# Tuning a nanobody against a bacterial plasmid stabilization system protein

The target is a bacterial plasmid stabilization system protein.

Target sequence: MKTYKVYLMPDAIKDLEHIYEYISTKSGFPERAWAFIEKLRLKCQKLETAPLRGQQRNDLMKNLRIYPLNKKTVVAFVVDEEQQAVRILNIFYGGRDYEAIMSTPKA

Starting nanobody, numbered sequentially along the chain: EVQLVESGGGLVQPGGSLTLSCAASGFSISSYAMAWYRQAPGKKRELVAYIAADGFLFYMKSVKGRFTISRDNAKNSVYLQMNSLRAEDTAVYYCAAALVDEEDPYWGQGTLVTVSS

Predicted complex (target, then binder):
Amino acid sequence: MKTYKVYLMPDAIKDLEHIYEYISTKSGFPERAWAFIEKLRLKCQKLETAPLRGQQRNDLMKNLRIYPLNKKTVVAFVVDEEQQAVRILNIFYGGRDYEAIMSTPKA
Amino acid sequence: EVQLVESGGGLVQPGGSLTLSCAASGFSISSYAMAWYRQAPGKKRELVAYIAADGFLFYMKSVKGRFTISRDNAKNSVYLQMNSLRAEDTAVYYCAAALVDEEDPYWGQGTLVTVSS
């Protein structure tokens, strides 16, 4: 069984920072916020095996996959078979319109 | 009995440096995500930095480039190197340990850092 290296790309790291701030502010329990972040990261890490899961969304971005991490969170990623890597592009929390975000040209 | 004991806090001038230590007992930190939080008077506790069991690092924007978290699993300890300290870094600093499956993290008692002229 192939094992892939899972990379959190810069935008995904920023997404985790924003999720922390949002949960910390709304919940009043910052300890829940960082534990929640670690749970999300570990769920992303599970893509190291069998990464070809979730919905393919080539209409939004070539080779894009969208996979639910929990009830309120989805991960956007691509699988690089040549380098055996999974690249986590974004982590979307709280019903954010990821379709609009992923469809917008970044530069 | 599970304990996290912070040390290394104190009074330091702006621009100075401190190293905080967190010694764990009653459990091995090797499987835990470890973090430093801080709480200034009148403010909510906020994350400063965390380090996962596999070494993944995460820093809040306000401390990125100035603070470094590290772990030493053999000594069952976590460290926070704080450089270029500012008055707004004044807070009680807490060490925390969490597993994905646990509802609440373990917390230390805290160590006070005061950055003042």

All structures and binding effects here are computed estimates, which only experiments could confirm.

## Step 1: p.Phe58Tyr

Q: What happens when the binder's Phe58, in CDR2, gains a hydroxyl group?

A: p.Phe58Tyr is predicted to bind worse, so the starting design remains the reference, the best design so far. Phe58 rests against target Ile13, Leu16 and Glu17, whereas the tyrosine variant cannot be placed reliably. This largely nonpolar patch may offer the hydroxyl no suitable partner.

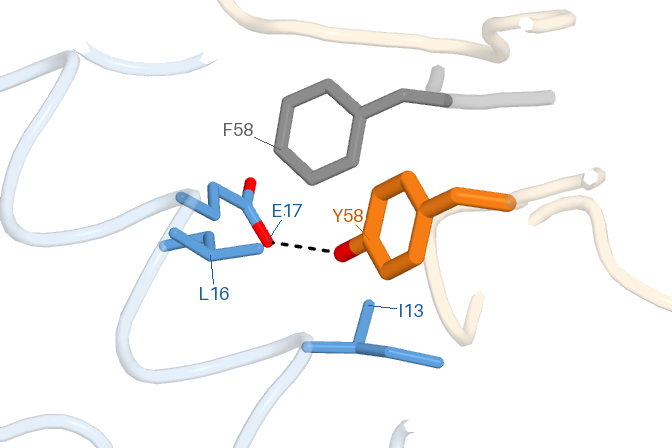
p.Phe58Tyr beside target Ile13, Leu16 and Glu17, with the old side chain gray, the new one orange and target residues blue. Dashes in these pictures mark polar contacts in a single prediction; a bond that most other predictions lack is treated as absent in the text.

## Step 2: p.Ser31Thr

Q: Does an extra methyl group matter at binder position 31, in CDR1?

A: p.Ser31Thr is predicted to be highly advantageous and becomes part of the reference. Neither serine nor threonine touches the target consistently, although binder Tyr50 now packs against target Glu38. Branched threonine might influence the loop's shape, but direct contacts do not explain the gain.

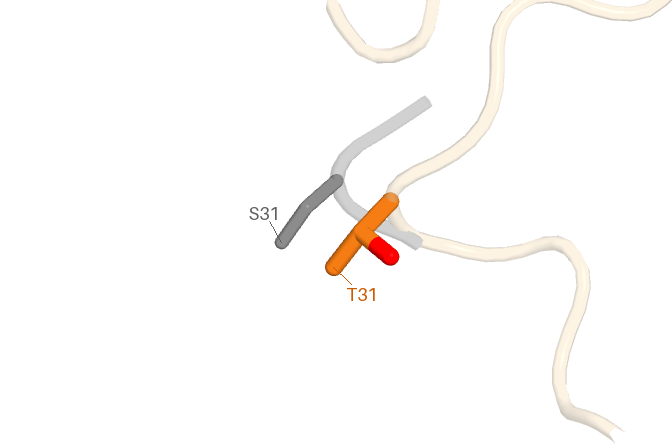
p.Ser31Thr, with no target residue near enough to draw.

## Step 3: p.Val100Thr

Q: Can threonine stand in for the similarly shaped Val100 in the binder's CDR3?

A: p.Val100Thr is predicted to be severely damaging. Valine sits among target Ala35, Glu38, Lys39 and Leu42, and the variant has no dependable bound arrangement. Even charged residues offer hydrocarbon stems for packing, so swapping a methyl for a hydroxyl probably spoils a nonpolar contact.

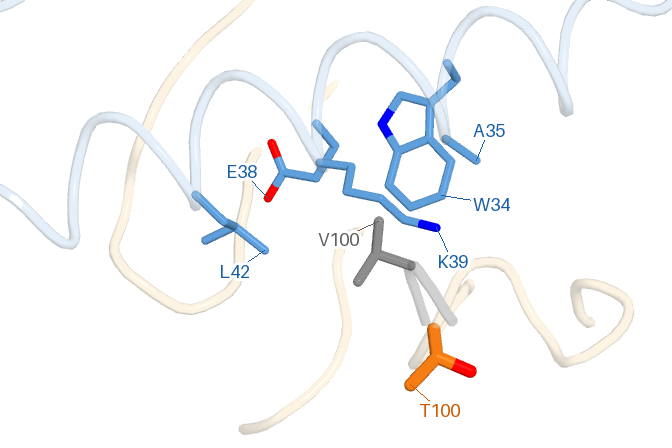
p.Val100Thr laid onto the reference pose, near target Ala35, Glu38, Lys39 and Leu42.

## Step 4: p.Tyr50Arg

Q: How does a positively charged arginine fare in place of Tyr50 in the binder's CDR2?

A: p.Tyr50Arg is predicted to bind far worse. Tyrosine lies against target Trp34 and Glu38 and hydrogen-bonds to the latter. Arginine could in principle pair with that glutamate, but no convincing complex emerges. A flexible, charged chain seems a poor substitute for the ring beside Trp34.

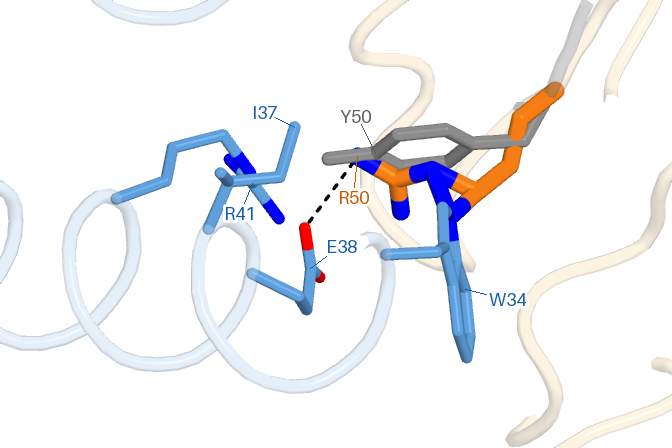
p.Tyr50Arg with target Trp34, Ile37, Glu38 and Arg41.

## Step 5: p.Val100Arg

Q: What about arginine at binder position 100, within reach of target Glu38?

A: A large loss of binding is predicted for p.Val100Arg. Valine's compact fit against the target helix gives way to an uncertain placement of the binder. Arginine is much longer, and it may crowd the site or be repelled by target Lys39.

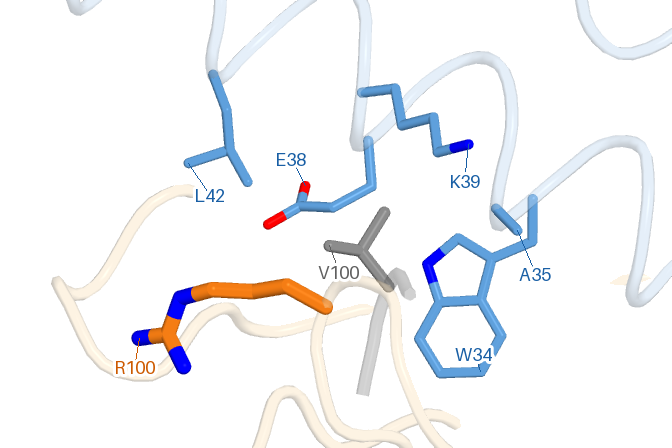
p.Val100Arg among target Trp34, Ala35, Glu38, Lys39 and Leu42.

## Step 6: p.Phe58Met

Q: Suppose binder position 58 stays hydrophobic but trades its ring for a flexible chain?

A: p.Phe58Met is predicted to be strongly damaging. In the current reference, Phe58 contacts target Leu16, Glu17 and Ile37. Methionine keeps the last two but exchanges Leu16 for Tyr20, while binder Tyr37 picks up target Glu31. These new contacts apparently cannot replace the fit of a flat, rigid ring.

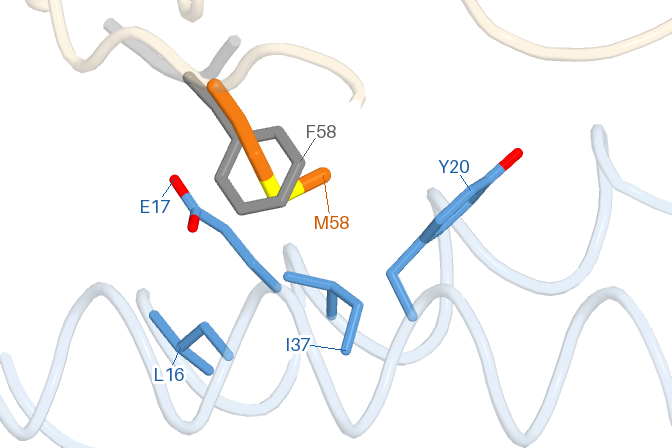
p.Phe58Met with target Leu16, Glu17, Tyr20 and Ile37.

## Step 7: p.Tyr50Trp

Q: What does a larger aromatic side chain do at binder position 50?

A: With p.Tyr50Trp, the nanobody is predicted to bind worse. Tryptophan preserves the packing against target Trp34 and Glu38, still hydrogen-bonds to Glu38, and also reaches Ile37. The contacts do not account for the loss, a reminder that touching more residues need not mean fitting better.

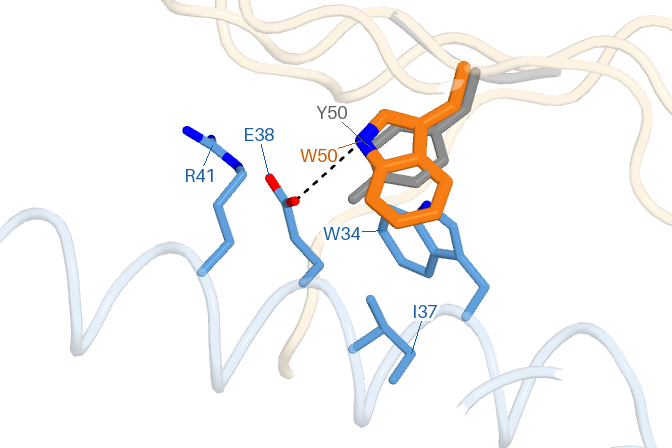
p.Tyr50Trp beside target Trp34, Ile37, Glu38 and Arg41.

## Step 8: p.Phe56Asp

Q: Binder Phe56, in CDR2, lies near target Arg41, so what follows from making it acidic?

A: p.Phe56Asp is predicted to bind much worse. The phenyl ring covers target Leu8 and Arg41, and with aspartate the binding geometry becomes uncertain. A short carboxylate likely serves the leucine poorly, and binder Asp54 already supplies a salt bridge to the arginine.

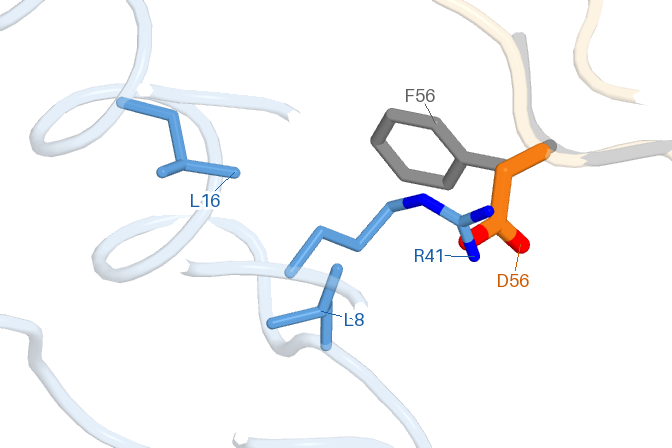
p.Phe56Asp laid onto the reference pose, with target Leu8, Leu16 and Arg41.

## Step 9: p.Val100Asn

Q: Would a small, neutral amide suit binder position 100?

A: p.Val100Asn is predicted to be highly damaging. Where valine nestles between target Ala35 and Leu42, asparagine yields no trustworthy model of the complex. Threonine, arginine and asparagine differ in size and charge but are all more polar than valine, which suggests that this site needs a hydrophobic group.

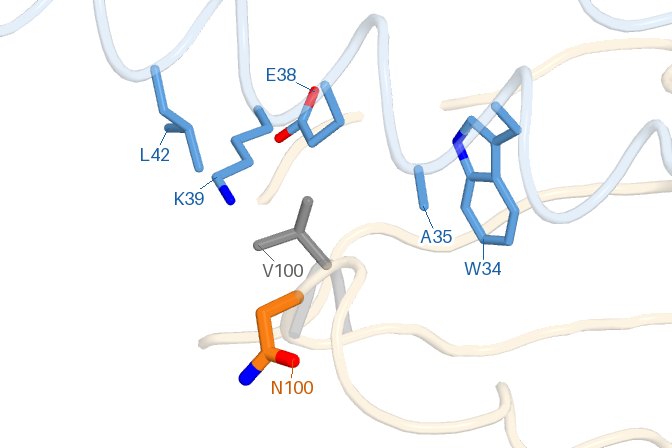
p.Val100Asn near target Trp34, Ala35, Glu38, Lys39 and Leu42.

## Step 10: p.Ala98Gly

Q: What is the effect of removing the methyl group of Ala98, in the binder's CDR3?

A: Predicted binding is far worse with p.Ala98Gly. Alanine touches target Trp34, while glycine makes no lasting contact. Glycine also allows the backbone more freedom, so the cost may combine lost packing with a looser loop.

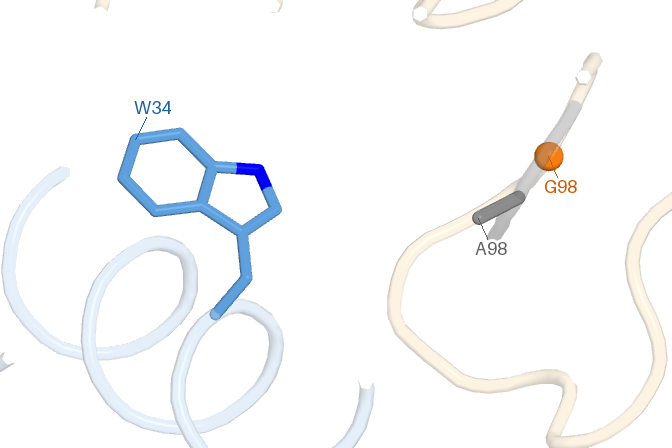
p.Ala98Gly next to target Trp34.

## Step 11: p.Tyr50Met

Q: Can methionine take over the role of binder Tyr50?

A: p.Tyr50Met is predicted to be damaging. Methionine still meets target Trp34 but loses both the packing and the hydrogen bond with Glu38. Elsewhere, binder Tyr37 gains target Glu31 and binder Phe58 gains target Tyr20. Since tryptophan keeps the hydrogen bond and also falls short, tyrosine's particular shape probably matters along with its hydroxyl.

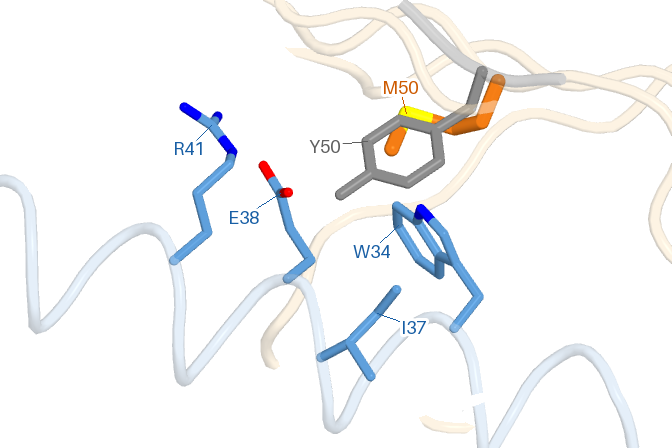
p.Tyr50Met with target Trp34, Ile37, Glu38 and Arg41.

## Step 12: p.Phe56Asn

Q: How does binder position 56 respond to a polar side chain without a charge?

A: p.Phe56Asn is predicted to bind far worse. The ring that lay against target Leu8 and Arg41 is gone, and the binder finds no well-defined position. Asparagine and aspartate fare alike, pointing to the missing aromatic surface more than to negative charge.

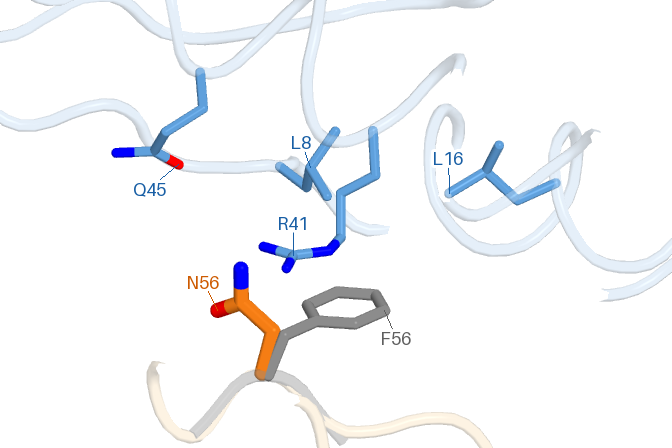
p.Phe56Asn laid onto the reference pose, with target Leu8, Leu16, Arg41 and Gln45.

## Step 13: p.Ala33Arg

Q: What happens when the small Ala33 in the binder's CDR1 becomes a long, charged arginine?

A: p.Ala33Arg is predicted to bind far better and joins p.Ser31Thr in the reference. Alanine touches only target Trp34, while arginine extends across Trp34, Ala35 and Glu38. Its reach is a plausible source of the gain, and its charge may suit the glutamate, though no salt bridge is modelled.

The surrounding contacts also rearrange. Binder Ala35 and Tyr37 gain packing against target Trp34, and Tyr37 hydrogen-bonds to the backbone of target Pro30. In exchange, binder Ala98 leaves target Trp34, binder Val100 leaves target Glu38, and binder Lys64 loses its salt bridge to target Glu17.

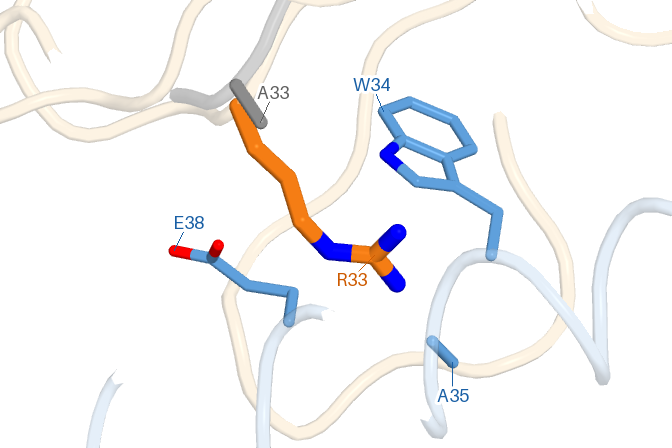
p.Ala33Arg with target Trp34, Ala35 and Glu38.

## Step 14: p.Phe58Val

Q: Does a compact, branched hydrophobic residue suit binder position 58?

A: p.Phe58Val is predicted to be severely damaging. Phenylalanine spans target Leu16, Glu17 and Ile37, but valine only grazes Glu17 and seems too short to fill the space. Binder Lys64 regains its salt bridge, yet binder Tyr50, Met60 and Lys61 lose contacts with target Glu38, Glu21 and Glu17, respectively.

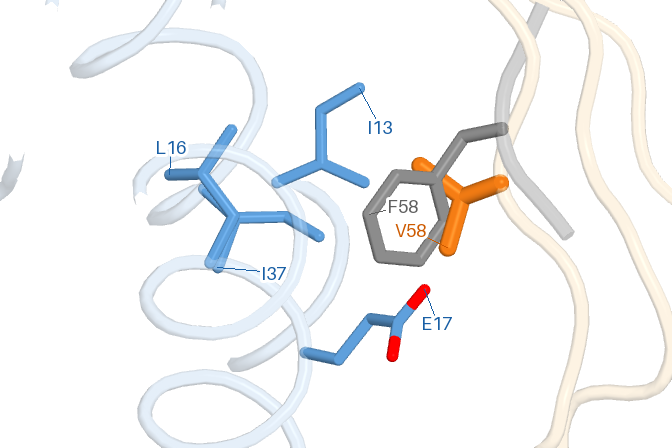
p.Phe58Val beside target Ile13, Leu16, Glu17 and Ile37.

## Step 15: p.Pro105Trp

Q: What if Pro105, in the binder's CDR3, gives way to a broad indole ring?

A: The p.Pro105Trp variant is predicted to bind much worse. Proline fits against target Glu31 and Trp34, whereas tryptophan merely brushes Glu38 and the binder shifts. Binder Arg33 loses target Trp34 and Ala35, and binder Ala35 also parts from Trp34. Binder Leu47, Phe56 and Phe58 make new contacts, apparently without compensating. Added bulk, the loss of proline's rigidity, or both may be responsible.

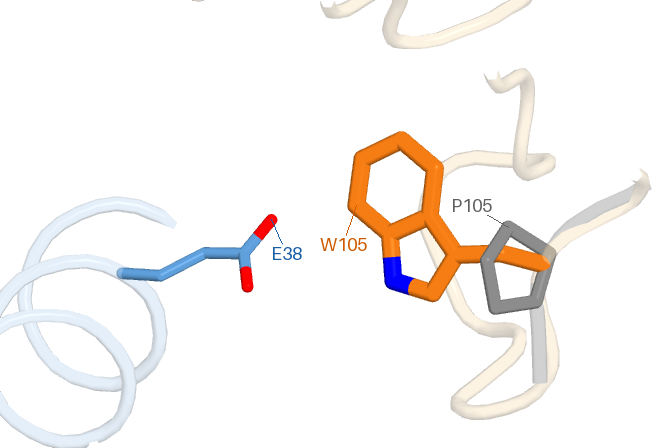
p.Pro105Trp near target Glu38, with the old binder laid onto the new pose.

## Step 16: p.Arg33Asn

Q: How does a shorter, neutral asparagine compare with arginine at binder position 33?

A: p.Arg33Asn is predicted to be strongly damaging. Arginine's stretch across target Trp34, Ala35 and Glu38 is removed, and no reliable binding mode takes its place. Polarity alone appears insufficient, although this mutation cannot separate the value of length from that of charge.

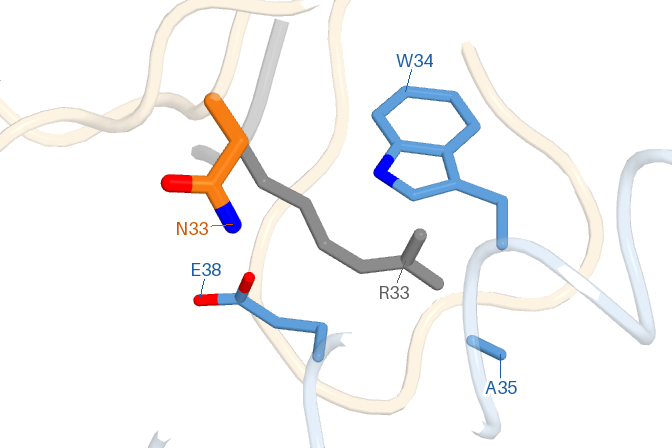
p.Arg33Asn with target Trp34, Ala35 and Glu38.

## Step 17: p.Leu57Thr

Q: What comes of placing threonine at binder position 57, between the two phenylalanines of CDR2?

A: p.Leu57Thr is predicted to be tolerated, with binding essentially unchanged, and the reference keeps leucine. Neither residue holds a contact with the target. Side chains alternate direction along an extended backbone, which may explain why this position accepts a polar residue when its neighbours do not.

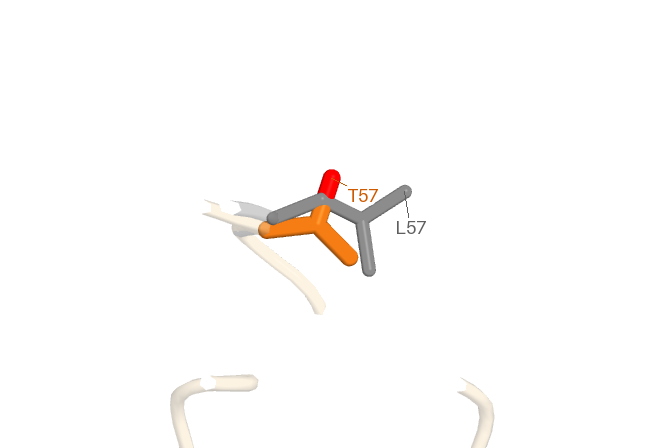
p.Leu57Thr, with no target residue close enough to show.

## Step 18: p.Ala96Phe

Q: What does an aromatic ring do in place of Ala96, at the base of the binder's CDR3?

A: p.Ala96Phe is predicted to bind far worse and is not kept. Alanine already touches target Trp34, and the phenylalanine variant cannot be positioned with any certainty. The ring probably competes for the space that the target's tryptophan occupies.

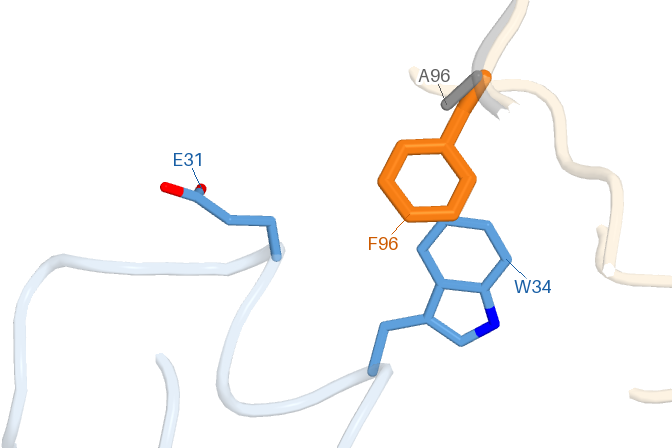
p.Ala96Phe laid onto the reference pose, near target Glu31 and Trp34.

## The final design: p.Ser31Thr + p.Ala33Arg

The best design overall carries p.Ser31Thr + p.Ala33Arg. It is predicted to bind far better than the starting nanobody, and its interface is modelled with confidence.

Final sequence: EVQLVESGGGLVQPGGSLTLSCAASGFSISTYRMAWYRQAPGKKRELVAYIAADGFLFYMKSVKGRFTISRDNAKNSVYLQMNSLRAEDTAVYYCAAALVDEEDPYWGQGTLVTVSS

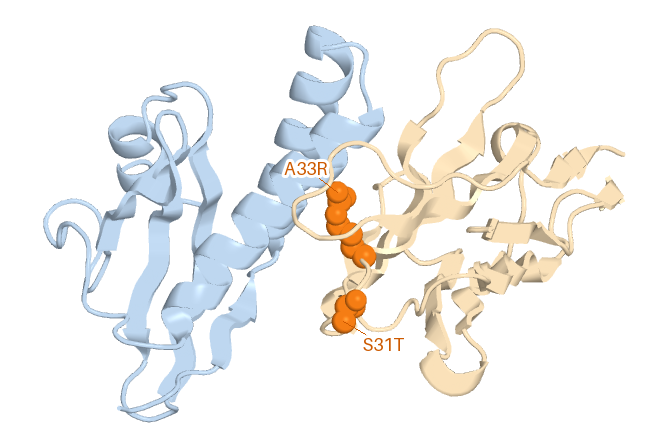
The whole final complex, with the target pale blue, the binder pale orange and the side chains of p.Ser31Thr + p.Ala33Arg as orange spheres.

## What this target wants from a binder

The predictions favor a close fit around target Trp34, which binder Arg33, Ala35, Tyr37, Tyr50, Ala96 and Pro105 surround. Arginine is preferred at binder position 33 and tyrosine at 50, both also reaching target Glu38. In the binder's CDR3, the preferences are alanine at 96 and 98 and proline at 105. Threonine is favored at binder position 31, for reasons the contacts leave open.

Beyond this center, the models favor nonpolar packing: binder Phe56 against target Leu8, Ile13 and Arg41, binder Phe58 against target Leu16, Glu17 and Ile37, and binder Val100 against target Leu42. Salt bridges join binder Asp54 to target Arg41 and binder Glu103 to target Arg32, though no step tests their contribution.

The predictions argue against polar replacements at binder positions 56 and 100, against removing or hydroxylating the ring at 58, against glycine at 98, and against bulky rings at 96 or 105. They also caution against adding a charge simply because its opposite lies nearby. Arginine is predicted to help where it extends the reach of binder Ala33, and to hurt where it replaces the established packing of Tyr50 or Val100.